Engineer: How does a nanobody grip a helical surface where greasy leucines and aromatic rings lie among polar groups? It has to cover the former without stranding the latter away from water or a hydrogen-bond partner. The target here is an SGNH/GDSL hydrolase family protein from Enterobacterales.

The target sequence: MIISLGTNDFVQYGSDEWLKYYSLVFQFIAEIQSENPLATIVWISPPHLKNPEHERYLIHTRHIIKHSAMLLNIHYLDINQPHILGTQWQSVIHNETVRTDDGIHITRKGGVRVIREVVKILNGQD

The starting nanobody: EVQLVESGGGLVQAGGSLRLSCVASGIKLRTNAIAWYRQPPGNERDWVATIYRDRILYADSVKGRFTVSRDNAKNTLYLQMNSLEPEDTATYYCWDIQKNIWGQGTLVTVSS

Predicted complex (target, then binder):
Amino acid sequence: MIISLGTNDFVQYGSDEWLKYYSLVFQFIAEIQSENPLATIVWISPPHLKNPEHERYLIHTRHIIKHSAMLLNIHYLDINQPHILGTQWQSVIHNETVRTDDGIHITRKGGVRVIREVVKILNGQD
Amino acid sequence: EVQLVESGGGLVQAGGSLRLSCVASGIKLRTNAIAWYRQPPGNERDWVATIYRDRILYADSVKGRFTVSRDNAKNTLYLQMNSLEPEDTATYYCWDIQKNIWGQGTLVTVSS
């Protein structure tokens, strides 16, 4: 099972919204596992966004998702690595356009990089 | 009906040790994700550690010095704090992530 949520979830650290979001993410994963106890689950991290205000919130969103995934023993795929989408927002990596002009979405070529890493996890190669 | 109560805080010299307790009622700590947070004077709450079943995560600032353990029979979570430093001075809270319930906190003061 593959999860690609959180990219539009802007939470302020320490707020009531942050606390509720953390509880929601944790319970969401736990419910999926309860219904699918033998499934391999991969949560794909929110990508870096171009807008620095959104990016500032997403640091905390990624923290919640990553820690919930680690505690519940599911795979957290950080797609913000150099060989995938890069450690910063950039539209072009090694002559491939991986992000769209809107600063939010990834292109088909960016998606292939992500799916390649997901396949490694599903095949036990990660 | 769900309550978390921290205790064991106090004044300790730098380099010293304390063990904090978080006693739960209305939930079973064995099945819930429980975190330790701390709030230094005049600052926001900082994450310290989280336990869920047999998995424990630590903040980098406390790793190697703090240890979380759980006594399921007493429904109690412990935070063993060793090699305490003045920057560890804070009110320490336990938090049930799934129920979104906090304890009232216990104050730890580390003097130099």

Analyst: All structures here are models, and the effects on binding are computed from them rather than measured. Numbering runs sequentially along each chain, with no antibody scheme.

The binder's CDR2 residues T50, Y52, R55 and L57 gather around target L71, while its A33, Y52, I97 and Q98 meet target F26. In CDR3, W95 covers target L19 and Y22. The framework joins in too, with Y37 against target W18 and W102 against target L19.

Engineer: Take that as the baseline. If the binder carried A33P/Y52S/R55M, would its binding get stronger?

Analyst: No, it is predicted to weaken greatly. Baseline Y52 lies against target F26, L71 and L72, and serine is probably too small to span them. Proline may also distort CDR1. The variant has no reliable pose, so its contacts are unknown.

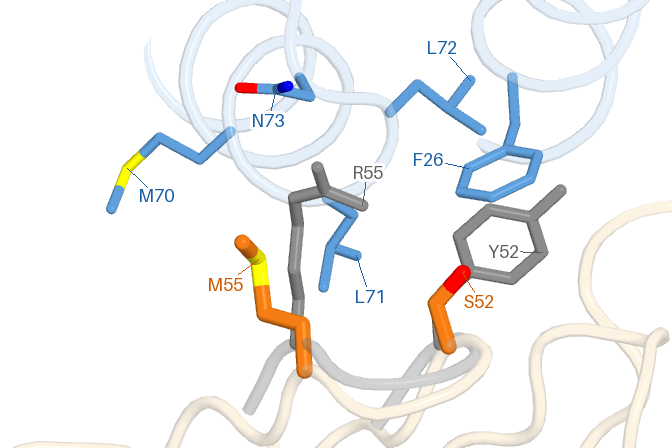
Binder R55M and Y52S near target F26, L71, L72 and N73, with old side chains gray, new ones orange and target residues blue. These views use one predicted model apiece and draw its polar contacts as dashes; some don't hold up in repeat predictions, and the text doesn't count them.

Engineer: How does R55M/N100D change affinity?

Analyst: It probably lowers it sharply, by the prediction, and the binder cannot be placed with confidence. Baseline R55 rests on target L71 and N73, while N100 only grazes target L19, K20 and S23. Methionine removes a polar tip and aspartate adds a charge, but the contacts don't reveal which matters.

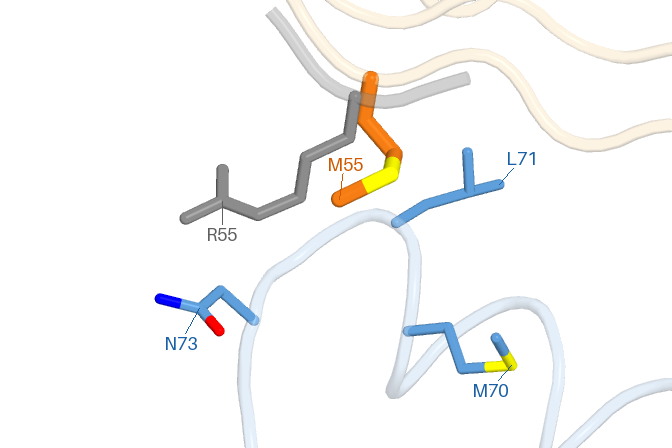
Binder R55M beside target M70, L71 and N73.

Engineer: Is R55H/W95I/Q98S predicted to bind less well than the baseline?

Analyst: Yes, weaker binding is predicted. H55 keeps target L71 but loses N73, I95 keeps target L19 but loses Y22, and binder I97 leaves target F26. S98 trades packing for backbone hydrogen bonds with target S23 and Q27, and binder R45 gains a salt bridge to target D16. These polar gains apparently fail to repay the lost packing.

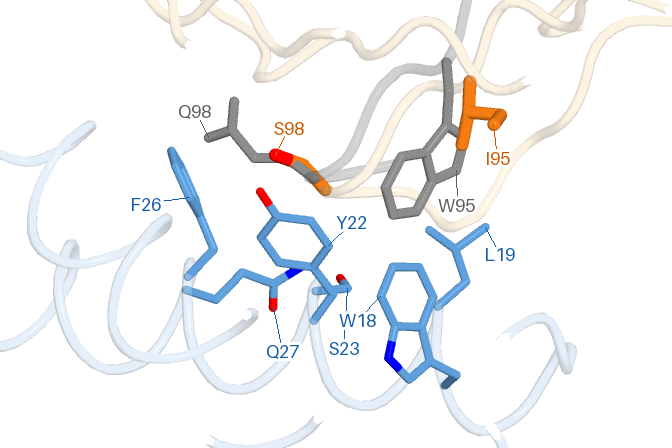
Binder Q98S and W95I with target L19, Y22, S23, F26 and Q27.

Engineer: In the model, does T31L/R55N/K99G tighten or loosen the complex?

Analyst: Neither; modelled binding is about the same, so the baseline stays. Binder positions 31 and 99 have no lasting contact before or after. N55 still touches target L71, and its short amide now hydrogen-bonds to that residue's backbone and to target N73, without a net gain in this combination.

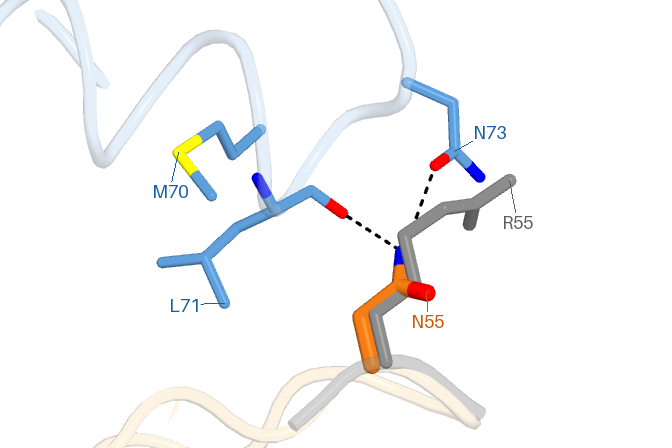
Binder R55N beside target M70, L71 and N73.

Engineer: If the binder carried A33Y/Y52W/R55I, would it bind more strongly?

Analyst: No, far weaker binding is predicted, with no dependable pose. Binder A33 and Y52 both meet target F26, so enlarging both may crowd it. Isoleucine also offers nothing polar to target N73, which R55 touches.

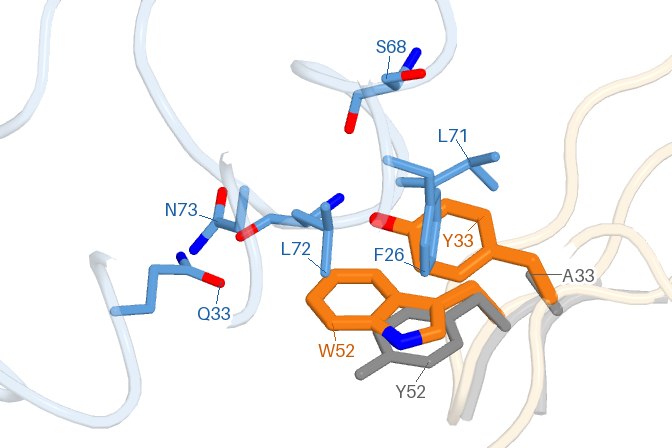
Binder Y52W and A33Y overlaid on the baseline pose, near target F26, L71 and L72.

Engineer: What does A33I/Y52F/L57R do to affinity?

Analyst: It probably lowers it a great deal, and the model settles on no clear complex. Baseline L57 lies across target H67, M70 and L71, a largely nonpolar patch likely to suit arginine poorly. Isoleucine adds bulk beside target F26, whereas F52 only sheds a hydroxyl.

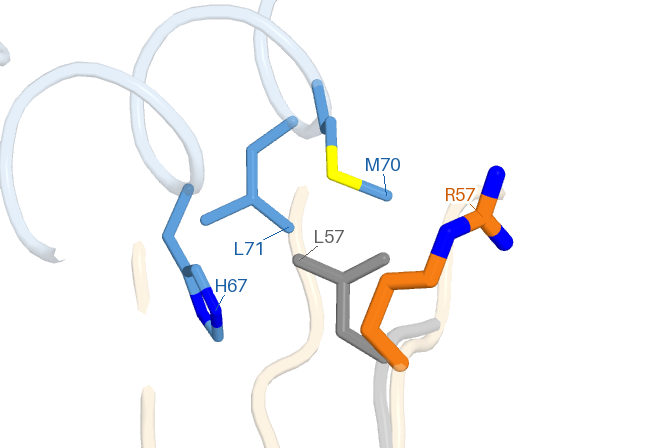
Binder L57R overlaid on the baseline pose, near target H67, M70 and L71.

Engineer: Is T50R/L57I expected to bind less well than the baseline?

Analyst: Yes, much weaker binding is expected, and the new contacts are uncertain. Both original residues touch target L71. A long, charged arginine may not fit where compact threonine sits, and isoleucine branches closer to the backbone than leucine, which could alter the fit too.

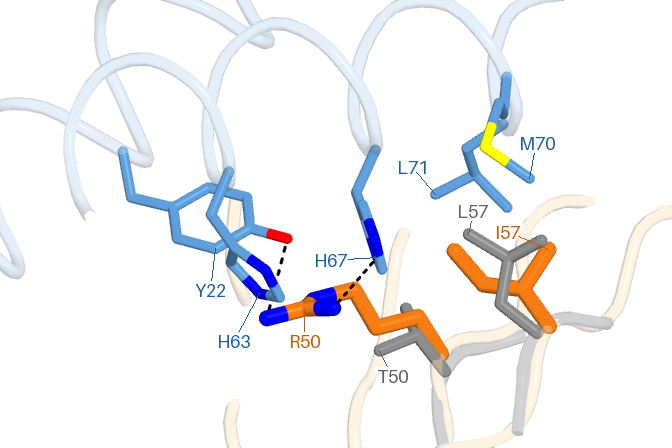
Binder T50R and L57I with target Y22, H67, M70 and L71.

Engineer: Does A33V/L57E/I97P tighten or loosen the modelled complex?

Analyst: It loosens it severely, leaving no trustworthy pose. Baseline I97 contacts target Y22 and F26 and makes a backbone hydrogen bond with target S23. Proline could reshape that backbone, while E57 brings a charge toward target M70 and L71.

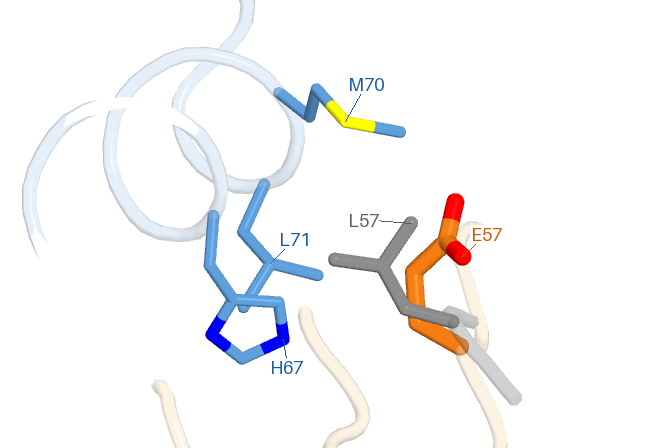
Binder L57E beside target H67, M70 and L71.

Engineer: Would binding get stronger with A33F/L57V/I97W?

Analyst: No, it is predicted to fall steeply, with the binder's placement unresolved. All the new side chains are hydrophobic, so greasiness alone is not enough. Large rings replacing A33 and I97 may compete for room around target F26, and valine has less reach toward target M70 than leucine.

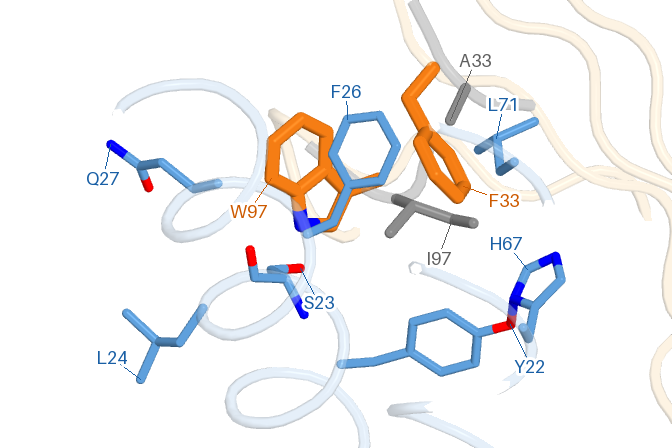
Binder I97W and A33F with target Y22, S23, F26 and L71.

Engineer: How does A33L/Y52M/I97L change affinity?

Analyst: It probably lowers it greatly, since no convincing complex is predicted. All the replaced residues touch target F26. The mutations keep its surroundings nonpolar but change their shape, which suggests that fit matters here.

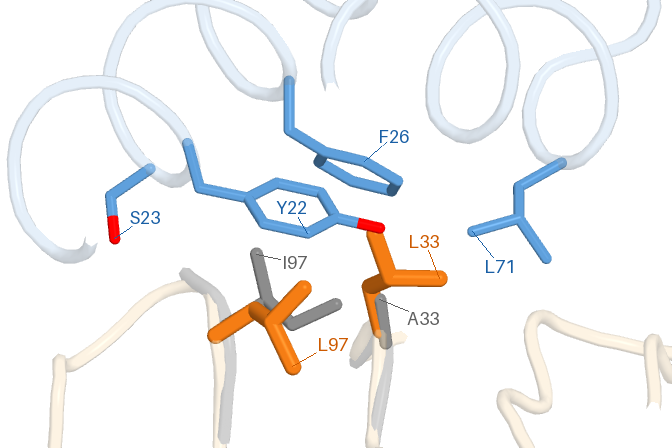
Binder I97L and A33L overlaid on the baseline pose, near target Y22, S23, F26 and L71.

Engineer: Is weaker binding predicted for I97R/Q98H?

Analyst: Yes, far weaker binding is predicted. Baseline I97 sits against target Y22 and F26, and Q98 against target F26 and Q27. Burying arginine's charge there may be costly, though without a credible pose I cannot separate that from the histidine.

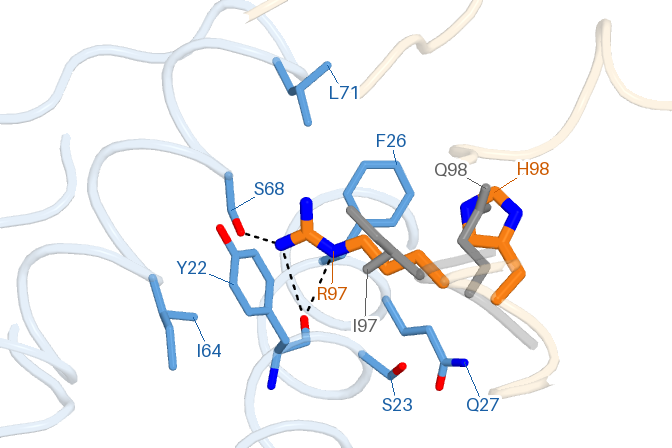
Binder I97R and Q98H with target Y22, S23, F26 and Q27.

Engineer: In the model, does Y52W/R55N/W95L tighten or loosen the complex?

Analyst: It tightens the modelled complex, and this variant becomes the baseline. W52 covers target F26, L71 and L72 as tyrosine does, and N55 hydrogen-bonds to the backbone of target L71. L95 keeps target L19 but gives up Y22. The backbone hydrogen bond with target S23 passes from binder I97 to Q98, and I97 leaves target F26. The broader ring or the rearranged CDR3 may help, but neither is isolated.

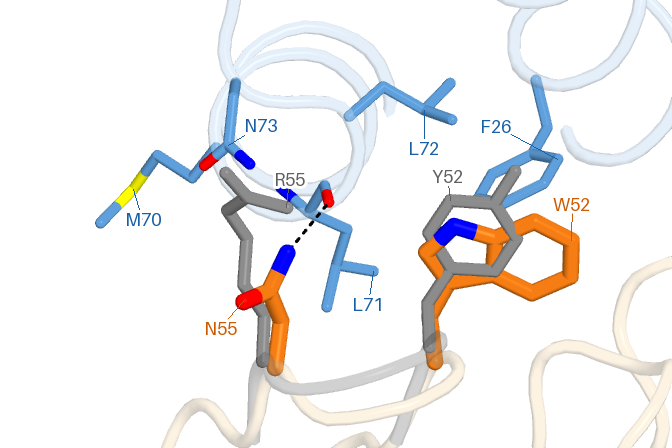
Binder Y52W and R55N with target F26, L71, L72 and N73.

Engineer: If this baseline carried T50I/N55S/L95R, would binding strengthen?

Analyst: No, it is predicted to weaken drastically, with no secure pose. Arginine puts a charge where L95 meets target L19, a likely mismatch. Serine may fall short of the hydrogen bond between N55 and target L71, and I50 adds bulk beside that same leucine.

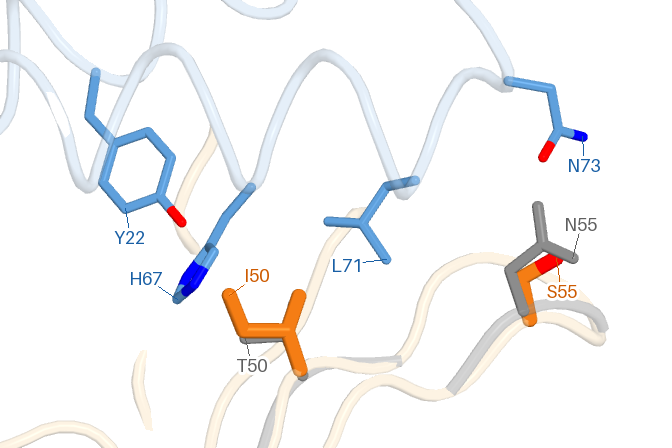
Binder N55S and T50I overlaid on the baseline pose, near target Y22, H67, L71 and N73.

Engineer: How does W52R/L57N affect affinity?

Analyst: It probably lowers it by a wide margin, and the modelled placement is unreliable. Binder W52 and L57 both shelter target L71. Making them charged and polar plausibly strips that hydrophobic cover.

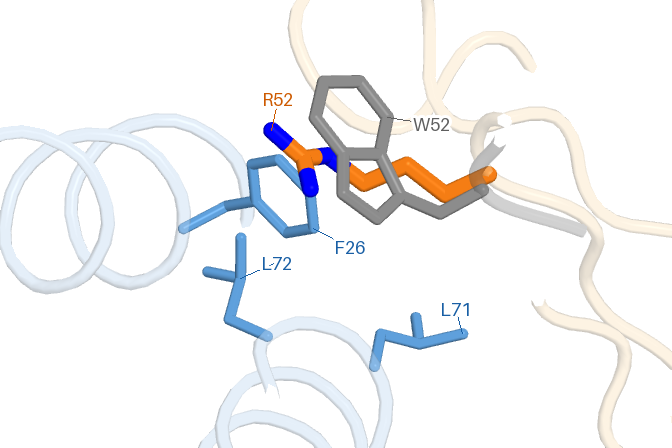
Binder W52R overlaid on the baseline pose, near target F26, L71 and L72.

Engineer: Would A33S/L95W/Q98T be expected to bind less well than the baseline?

Analyst: Yes, much poorer binding is expected, with no firm pose. Serine brings a hydroxyl toward target F26, and branched threonine may disturb the backbone hydrogen bond between Q98 and target S23. W95 fits against target L19 in the starting design, so it seems a less likely cause.

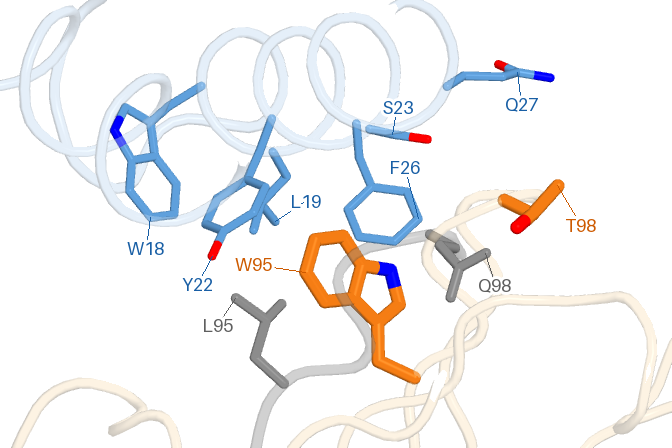
Binder Q98T and L95W with target L19, Y22, S23 and F26.

Engineer: Does W52F/L95W/N100V tighten or loosen the complex?

Analyst: It tightens it in the model, and all three mutations carry forward. F52 retains target F26, L71 and L72, so a plain ring seems sufficient. W95 regains target Y22, and V100 touches target K20 as well as L19. Binder I97 recovers target F26 and its backbone hydrogen bond with target S23, while Q98 adds one with target Q27. The credit may be shared.

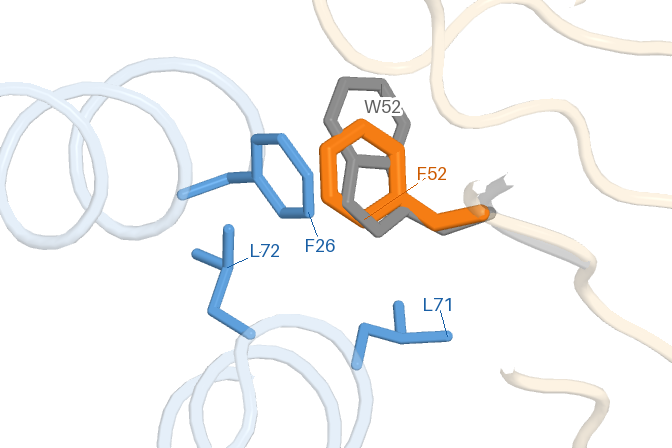
Binder W52F beside target F26, L71 and L72.

Engineer: If the binder now carried W95L/V100Q, would its binding get stronger?

Analyst: Yes, stronger binding is predicted, making this the baseline. Q100 keeps target L19 and K20 and also reaches S23. L95 loses target Y22, I97 loses target F26 and its bond with target S23, and Q98 loses its bond with target Q27. Glutamine's length and polar tip may suit this partly polar edge, though the contacts don't fully explain a gain amid those losses.

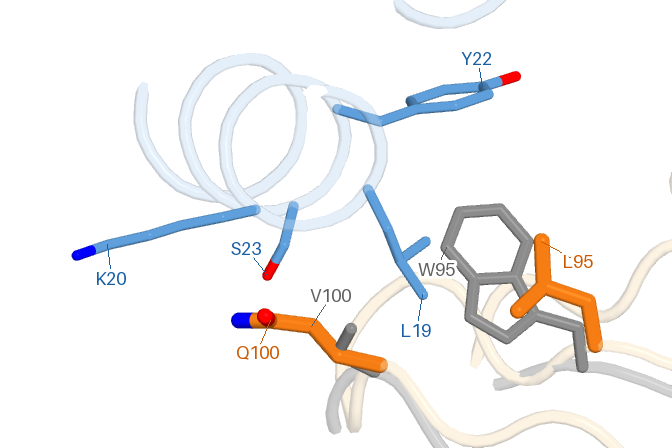
Binder V100Q and W95L with target L19, K20, Y22 and S23.

Engineer: How does T31L/L95W/Q100N change affinity?

Analyst: It probably lowers it sharply, by the prediction, so the baseline stays. The shorter N100 only brushes target L19 and K20 and misses S23. W95 regains target Y22, the backbone hydrogen bond with target S23 moves from Q98 to I97, and position 31 still makes no steady contact. Since W95 also appears in an improved variant and T31L in a neutral one, shortening residue 100 is the likeliest cause, though it isn't isolated.

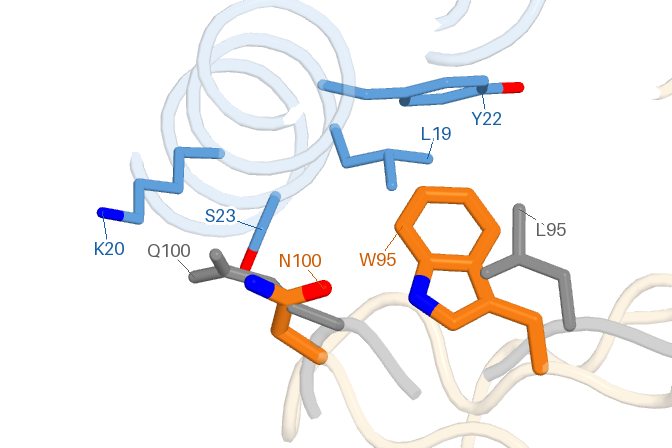
Binder Q100N and L95W with target L19, K20, Y22 and S23.

Engineer: Which design comes out best overall?

Analyst: The one carrying Y52F/R55N/W95L/N100Q relative to the start. It is predicted to bind far better than the starting nanobody, and its interface is modelled with confidence.

Its sequence: EVQLVESGGGLVQAGGSLRLSCVASGIKLRTNAIAWYRQPPGNERDWVATIFRDNILYADSVKGRFTVSRDNAKNTLYLQMNSLEPEDTATYYCLDIQKQIWGQGTLVTVSS

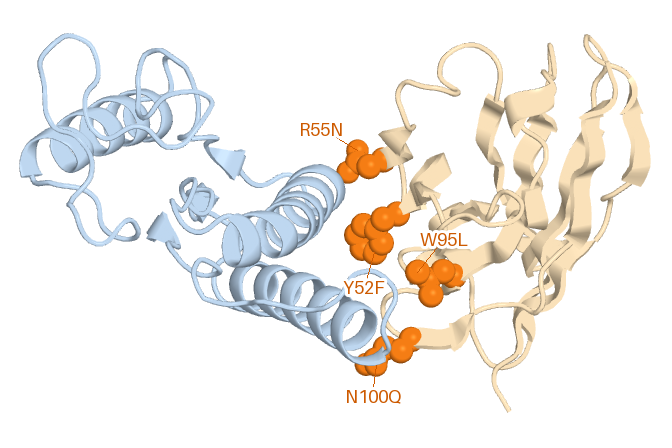
The whole final complex, with the target pale blue, the binder pale orange and side chains that differ from the start as orange spheres.

Engineer: So what does this target want from a binder?

Analyst: The predictions favor a closely fitted hydrophobic center with neutral amides at its edges. Target F26, L71 and L72 suit an aromatic ring at binder position 52, supported by small A33, compact T50 and L57. Binder I97 covers target Y22, and position 95 covers target L19, with leucine in the best design and tryptophan workable in some combinations. Framework Y37, W47 and W102 rest against target W18, H67 and L19 respectively, and R45 makes a backbone hydrogen bond with target Y13.

At the edges, the models favor N55 hydrogen-bonding to target N73 and the L71 backbone, Q98 making a backbone hydrogen bond with target S23, and Q100 reaching along target L19, K20 and S23.

They disfavor enlarging binder A33, removing the ring at 52, or putting charges at 50, 52, 57, 95 or 97. Even conservative replacements of L57 and I97 appear only in much poorer variants. Because the mutations always come in groups, each of these preferences remains an inference.